The starting design is an antibody Fv that rests its CDR-H1 and CDR-H3 loops against a strand and neighbouring loops of the target, the glutaconyl-CoA decarboxylase gamma subunit from Eubacteriales.

Target: MKSYRITVNGNVYDVTVEETTGNEAATATHPVSNAGSVEIKSSVPGKIIAVEVSQGQAVKAGDTVVILESMKMEIPVVAPQDGTIASIAVSQGNNVENGAVLATMN

Starting design: VH: QVQLVESGGGVVQPGRSLRLSCAASGFYVGNYNMHWVRQAPGKGLEWVAVIYAGDGKTYSVDSVKGRFTISRDNSKNTLFLQMNSLRAEDTAVYYCAKNKQARPYDAGMNVWGQGTTVTVSS VL: QSVLTQPPSVSAAPGQKVTISCSGSSSNIGAYDVSWYQQLPGTAPKLLIYDNNKRLSGIPDRFSGSKSGTSTTLGITGLQTGDEADYYCGTTDASTGDVVFGGGTKLTVL

In silico complex, binder last:
Amino acid sequence: MKSYRITVNGNVYDVTVEETTGNEAATATHPVSNAGSVEIKSSVPGKIIAVEVSQGQAVKAGDTVVILESMKMEIPVVAPQDGTIASIAVSQGNNVENGAVLATMN
Amino acid sequence: QVQLVESGGGVVQPGRSLRLSCAASGFYVGNYNMHWVRQAPGKGLEWVAVIYAGDGKTYSVDSVKGRFTISRDNSKNTLFLQMNSLRAEDTAVYYCAKNKQARPYDAGMNVWGQGTTVTVSS
Amino acid sequence: QSVLTQPPSVSAAPGQKVTISCSGSSSNIGAYDVSWYQQLPGTAPKLLIYDNNKRLSGIPDRFSGSKSGTSTTLGITGLQTGDEADYYCGTTDASTGDVVFGGGTKLTVL
Repeated sequence: MKSYRITVNGNVYDVTVEETTGNEAATATHPVSNAGSVEIKSSVPGKIIAVEVSQGQAVKAGDTVVILESMKMEIPVVAPQDGTIASIAVSQGNNVENGAVLATMN
Repeated sequence: QVQLVESGGGVVQPGRSLRLSCAASGFYVGNYNMHWVRQAPGKGLEWVAVIYAGDGKTYSVDSVKGRFTISRDNSKNTLFLQMNSLRAEDTAVYYCAKNKQARPYDAGMNVWGQGTTVTVSS
Repeated sequence: QSVLTQPPSVSAAPGQKVTISCSGSSSNIGAYDVSWYQQLPGTAPKLLIYDNNKRLSGIPDRFSGSKSGTSTTLGITGLQTGDEADYYCGTTDASTGDVVFGGGTKLTVL
């Protein structure tokens, strides 16, 4: 059994497929969001109050990627380098722990 | 919830000094580029100075170099503008402002205070 | 004189479209991202557009920004009487490290 992460019209889906004998089943495969080589992590626990970037967006070092609220303070999580956002792992309203991966980039 | 409040304005004679304060709430002043921007009566906006996030490097407009110093106190979450040798031309409303982005040389100021008025007259 | 040049005033009727231009140089608009601000009478400036063409959260989509070469433009469609204000462009100048603003444009809604 193989699992795939696919994107259809900007929506990401996880699907599983099972090989069958003598039958070419149409496989619902879509481009899978690829994790980038650089992880963008939270340095504190908190609640996501904004996601400021989209997948595929070009960013410069210091650009805000996510805004957290921790102890009633807004805390920006910024891109560590120039590059392109590869994946976003969080949405507004999510709670995250210290060290959580919020996004990836190349 | 994110807010900036300026204070310390007043009426002073030329050659005197004033110190402006800008109290921040809802964010840490050390995490963002912070600016002072002034506006003379009936005139446009004039940028005065910036202190950068992190390392705290500063820049200021030539007309105030040697006279004005921007600084911050991270423990009090407060931005300052020390204004020495004031001139009539320094008469303005002084705003503090927070950048949206933390990166150097960005100037998109997304949060502003309501301003404090400085009047320099004989 | 402002480093960035804006027309001193523009006017249009409610419901119409206006554009406000801002001209600079290769050291400022040509080098760094542009922001646009609205200043209603008696109030502090308010950021509308950042990074040339991105609207700040809460700004209606009838406000738009664009940049080409050393010029930038603020567009306002569906003009309302409440849009009557001064509008400023702003950016960083690479030659000095200073933030520079245009001289402002007064929008009158007739």

Binder residues are marked HC (heavy chain) or LC (light chain), and unmarked residues are the target's. Numbering is sequential along each chain, not an antibody scheme.

CDR-H1 lies along target M73 to P76, where HC Y32 hydrogen-bonds to E74. CDR-H3 follows G62 to T64 and forms salt bridges from HC K98 to E74, HC K100 to E52 and HC R103 to D63. All structures and outcomes here come from computation, not experiment.

Q: What does HC G26H + HC N31F do in CDR-H1, where the glycine bonds backbone to backbone with E74 and the asparagine rests on P76?

A: The mutant is predicted to bind better and becomes the current lead. Histidine keeps the backbone bond and adds a hydrogen bond to the K72 backbone, while phenylalanine covers I75 as well as P76. Together these gains seem to outweigh losses elsewhere, including the bonds from HC Y32 and HC K98 to E74.

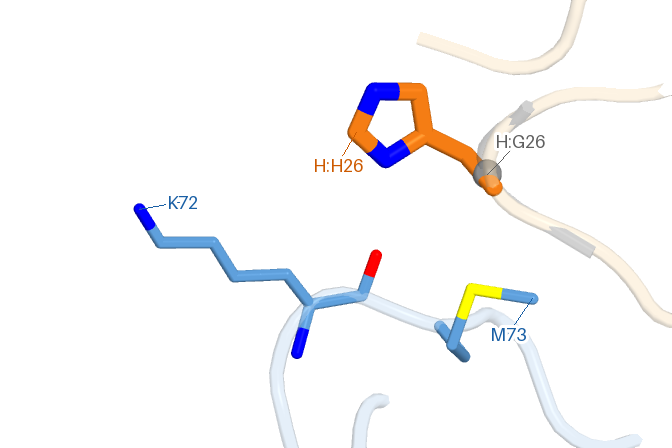
HC G26H, with the old residue gray, the new one orange and target K72 and M73 blue. Only one of the repeated predictions is pictured each time, with dashes for its possible hydrogen bonds; the text counts only contacts that most of the models share.

Q: HC F27 grazes M73 and E74, HC F31 covers I75 and P76, and LC K54 brushes Q57. What about HC F27R + HC F31M + LC K54Y?

A: This is predicted to impair binding severely. The model cannot place the antibody reliably, so there are no contacts to explain why.

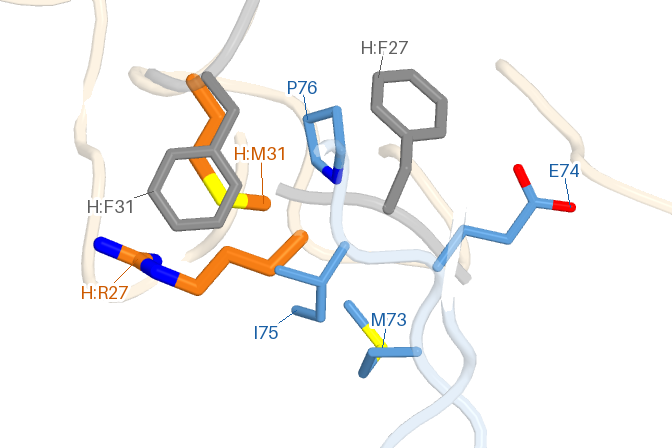
HC F31M + HC F27R, overlaid on the lead's pose, with target M73, E74, I75 and P76.

Q: How does HC H26G + HC Q101N fare, given that the histidine bonds to K72 and E74, and the glutamine touches D63 and bonds to the T64 backbone?

A: It is predicted to bind worse. The antibody shifts, and asparagine bonds to T64 but leaves D63. Glycine loses the K72 bond, a plausible part of the cost.

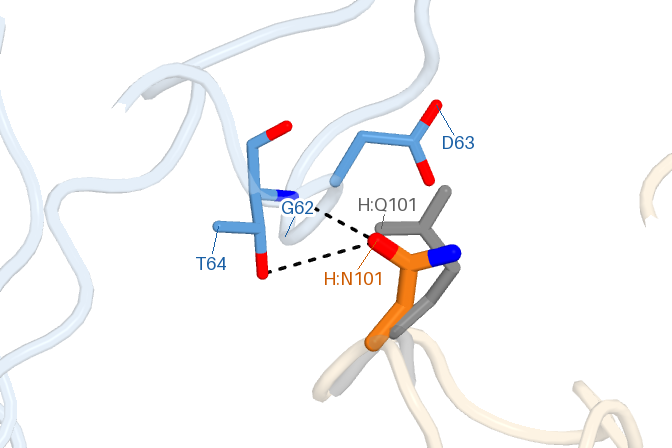
HC Q101N near target G62, D63 and T64, with the lead overlaid on the new pose.

Q: And HC H26G + HC Q101N + LC A94D, which also replaces a CDR-L3 alanine that has no stable target contact?

A: By the model, this too is less likely to bind than the lead. The aspartate makes no lasting contact, and asparagine merely touches T64. In a shifted pose, HC Y32 and HC K98 regain their bonds to E74, apparently too little to offset lost contacts with K72 and I75.

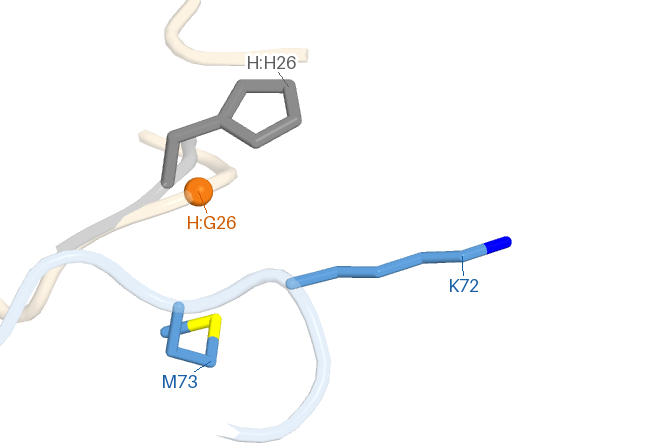
HC H26G beside target K72 and M73.

Q: HC Q101 meets D63 and T64, HC A102 lies against G62 and bonds to its backbone, and LC D98 has no steady partner. What follows from HC Q101N + HC A102R + LC D98A?

A: The combination is predicted to improve binding and is carried forward. Asparagine preserves the glutamine's contacts, and the alanine stays unengaged. Arginine keeps G62 and reaches V78, so its long side chain may help by covering nonpolar surface, though no replacement is tested alone.

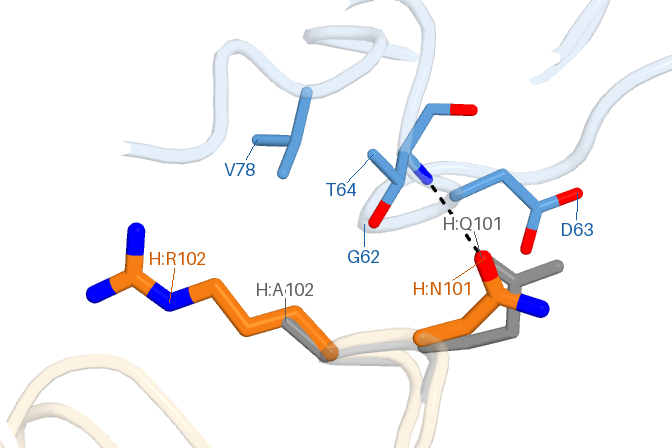
HC Q101N + HC A102R with target G62, D63, T64 and V78.

Q: What if HC H26G + HC F31N + HC R102A replaces the side chains that reach K72, I75 and V78?

A: The mutant is predicted to bind far worse. Those contacts vanish, the antibody moves, and the alanine's backbone bonds to T64 instead of G62. Renewed bonds to E74 again seem insufficient.

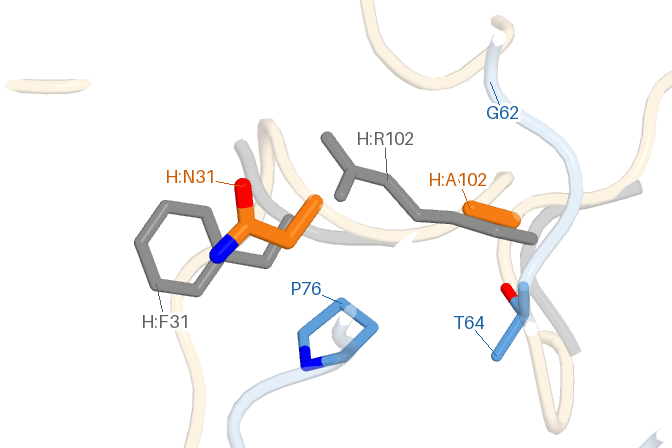
HC R102A + HC F31N near target G62, T64 and P76, with the lead overlaid on the new pose.

Q: How about HC H26G + HC N101Q + HC R102A, at residues contacting K72 and E74, D63 and T64, and G62 and V78, respectively?

A: By the model, it is much less likely to bind. The pose changes, and although glutamine bonds to T64, the HC K100 backbone no longer does. Losing K72 and V78 together probably contributes.

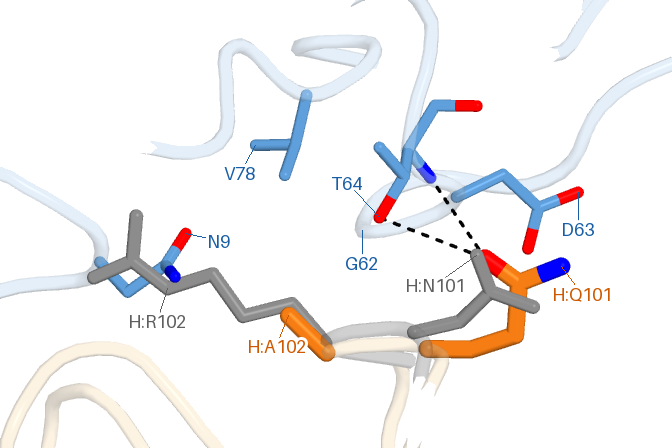
HC R102A + HC N101Q near target N9, G62, D63, T64 and V78, with the lead overlaid on the new pose.

Q: HC H26 bonds to K72 and E74, while HC D55 and LC A94 lack lasting contacts. What does HC H26G + HC D55E + LC A94S do?

A: It is predicted to impair binding. Neither glutamate nor serine engages the target, and glycine retains the E74 backbone bond. That leaves the missing K72 bond as the likeliest cause.

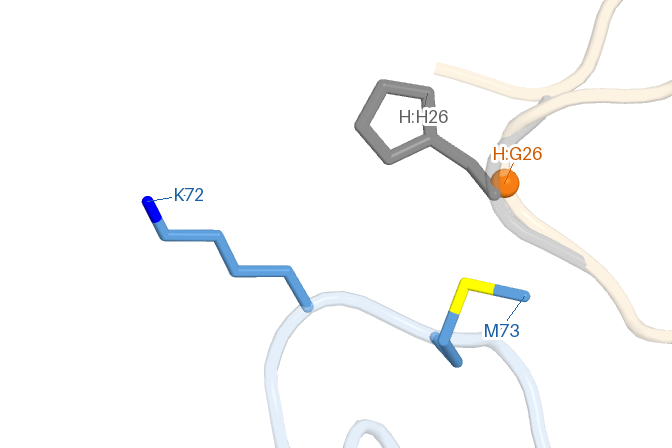
HC H26G with target K72 and M73.

Q: What comes of HC Y28D + HC Y32R, where the first tyrosine lies against M73 and I75 and the second against P76?

A: The mutant is predicted to bind far worse, and no dependable pose emerges. Charged groups are presumably poor substitutes for rings on this nonpolar patch.

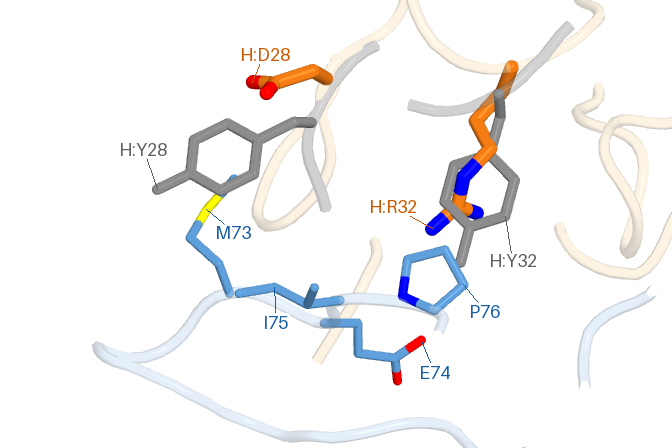
HC Y28D + HC Y32R with target M73, E74, I75 and P76.

Q: Neither HC K98 nor LC Y32 contacts the target consistently in the current lead. How does HC K98R + LC Y32N fare?

A: It is predicted to bind better and becomes the current lead. Arginine forms a salt bridge with E74, perhaps because its longer, broader side chain spans a gap that lysine does not. The asparagine stays unengaged, though its contribution cannot be excluded.

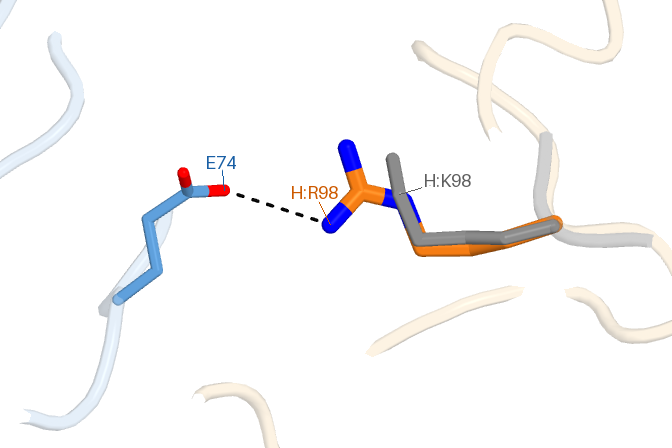
HC K98R with target E74.

Q: HC Y32 touches P76, and HC R103 lies along K60, G62 and D63, pairing with the aspartate's charge. What about HC Y32I + HC R103W?

A: This is predicted to impair binding greatly. Isoleucine loses P76, tryptophan touches only K60, and the shifted CDR-H3 gives up bonds to T64. Both the lost ring contact and the lost salt bridge may matter.

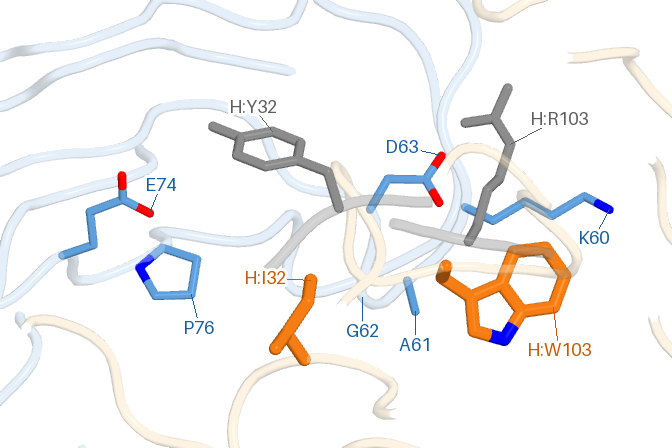
HC R103W + HC Y32I with target K60, A61, G62, D63, E74 and P76.

Q: What happens with HC R102P + HC R103N, replacing the arginines that hold G62, V78 and D63?

A: The mutant is far less likely to bind, by the model. Proline touches V78 but, lacking an amide hydrogen, cannot donate a backbone bond. Asparagine takes over the G62 bond and hydrogen-bonds to D63, probably a poor exchange for the salt bridge.

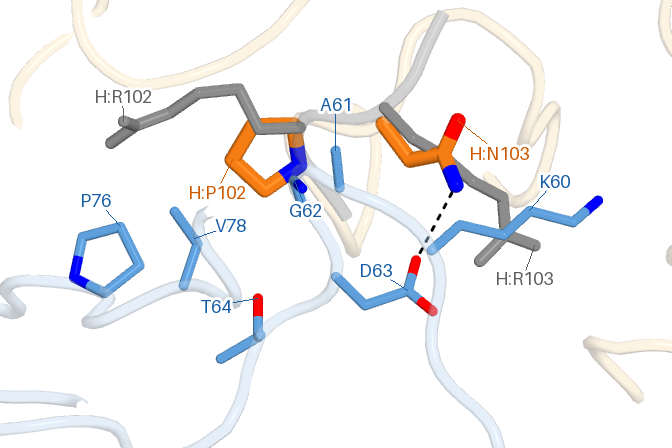
HC R103N + HC R102P with target K60 to T64, P76 and V78.

Q: HC F27 skims M73 and E74, HC R98 pairs with E74, and HC N101 meets D63 and T64. What does HC F27H + HC R98Y + HC N101Y do?

A: The mutant is predicted to bind much worse, with no trustworthy placement. Lost charge pairing and crowding by the tyrosines are possible reasons, but no contacts confirm them.

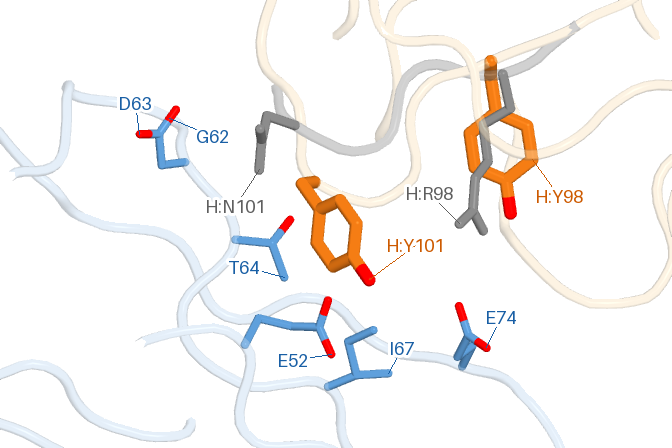
HC N101Y + HC R98Y, overlaid on the lead's pose, with target E52, G62, D63, T64, I67 and E74.

Q: HC H26 bonds to K72 and E74, HC Y28 covers M73 and I75, and LC D33 pairs with K60. How does HC H26W + HC Y28M + LC D33E compare?

A: It is predicted to impair binding sharply. The pose moves, though glutamate preserves the K60 salt bridge. Tryptophan leans on K72 without bonding and methionine misses I75, suggesting that nonpolar bulk alone is not enough.

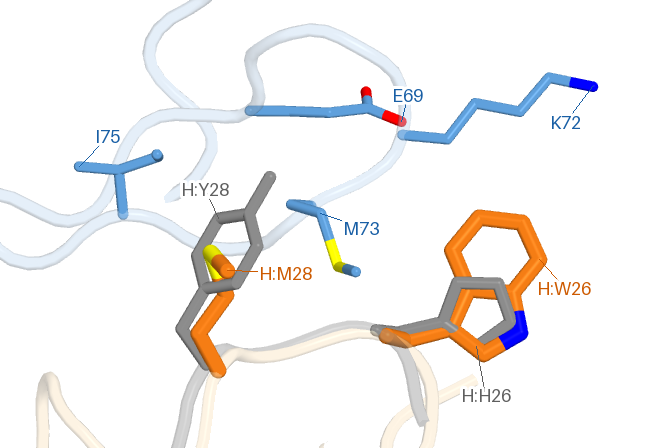
HC H26W + HC Y28M with target E69, K72, M73 and I75.

Q: What about HC R98K + HC R102Y, where the first arginine pairs with E74 and the second contacts G62 and V78?

A: By the model, this is far less likely to bind. Lysine fails to hold E74 despite its charge, and tyrosine keeps G62 but misses V78. Arginine's reach may matter at either position or both.

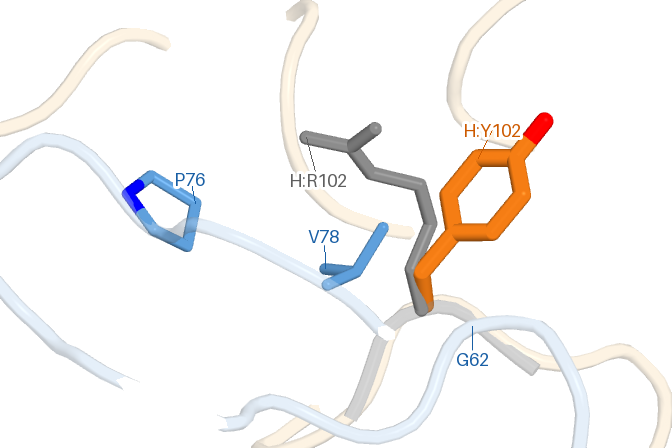
HC R102Y with target G62, P76 and V78.

Q: What does HC H26G + HC R102A do, removing the side chains that meet K72 and V78?

A: The mutant is predicted to bind far worse. Backbone bonds to E74 and G62 survive, but the K72 and V78 contacts go. The drop exceeds that of HC H26G + HC D55E + LC A94S, suggesting that the arginine contributes in its own right.

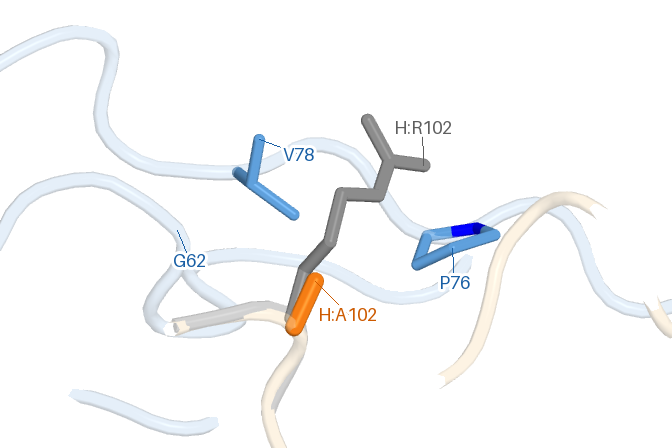
HC R102A with target G62, P76 and V78.

The best design overall carries HC G26H + HC N31F + HC K98R + HC Q101N + HC A102R + LC Y32N + LC D98A. It is predicted to bind far better than the start, with a confidently modelled interface.

Final design: VH: QVQLVESGGGVVQPGRSLRLSCAASHFYVGFYNMHWVRQAPGKGLEWVAVIYAGDGKTYSVDSVKGRFTISRDNSKNTLFLQMNSLRAEDTAVYYCARNKNRRPYDAGMNVWGQGTTVTVSS VL: QSVLTQPPSVSAAPGQKVTISCSGSSSNIGANDVSWYQQLPGTAPKLLIYDNNKRLSGIPDRFSGSKSGTSTTLGITGLQTGDEADYYCGTTDASTGAVVFGGGTKLTVL

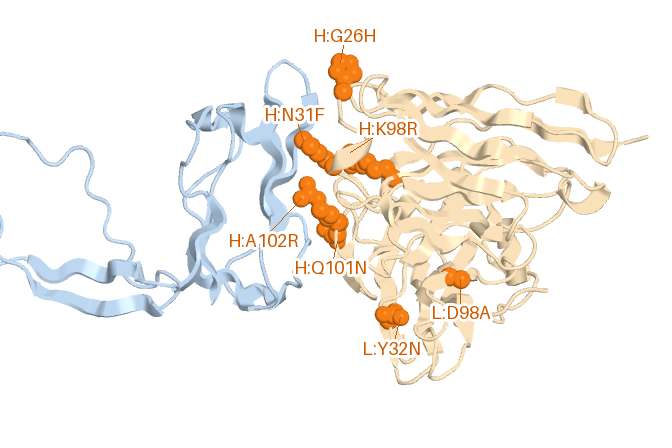
The final complex, with the target pale blue, the binder pale orange and side chains that differ from the start as orange spheres.

The predictions favor a binder that makes backbone bonds to target E74, G62 and T64 and extends that grip with side chains. Because replacements come in groups, the preference at each position is an inference. In CDR-H1, the favored pattern is a hydrogen-bonding histidine at HC 26 for the K72 backbone, with aromatic rings at HC 28, HC 31 and HC 32 over M73, I75 and P76. In CDR-H3, it is arginine at HC 98 for E74, at HC 102 for V78 and at HC 103 for D63, with an amide at HC 101 beside T64. HC K100 and LC D33 add salt bridges to E52 and K60, though no mutant removes either charge.

The predictions disfavor glycine at HC 26, charged replacements for the CDR-H1 rings, loss of the CDR-H3 arginines, and bulky side chains in place of specific hydrogen bonds or salt bridges.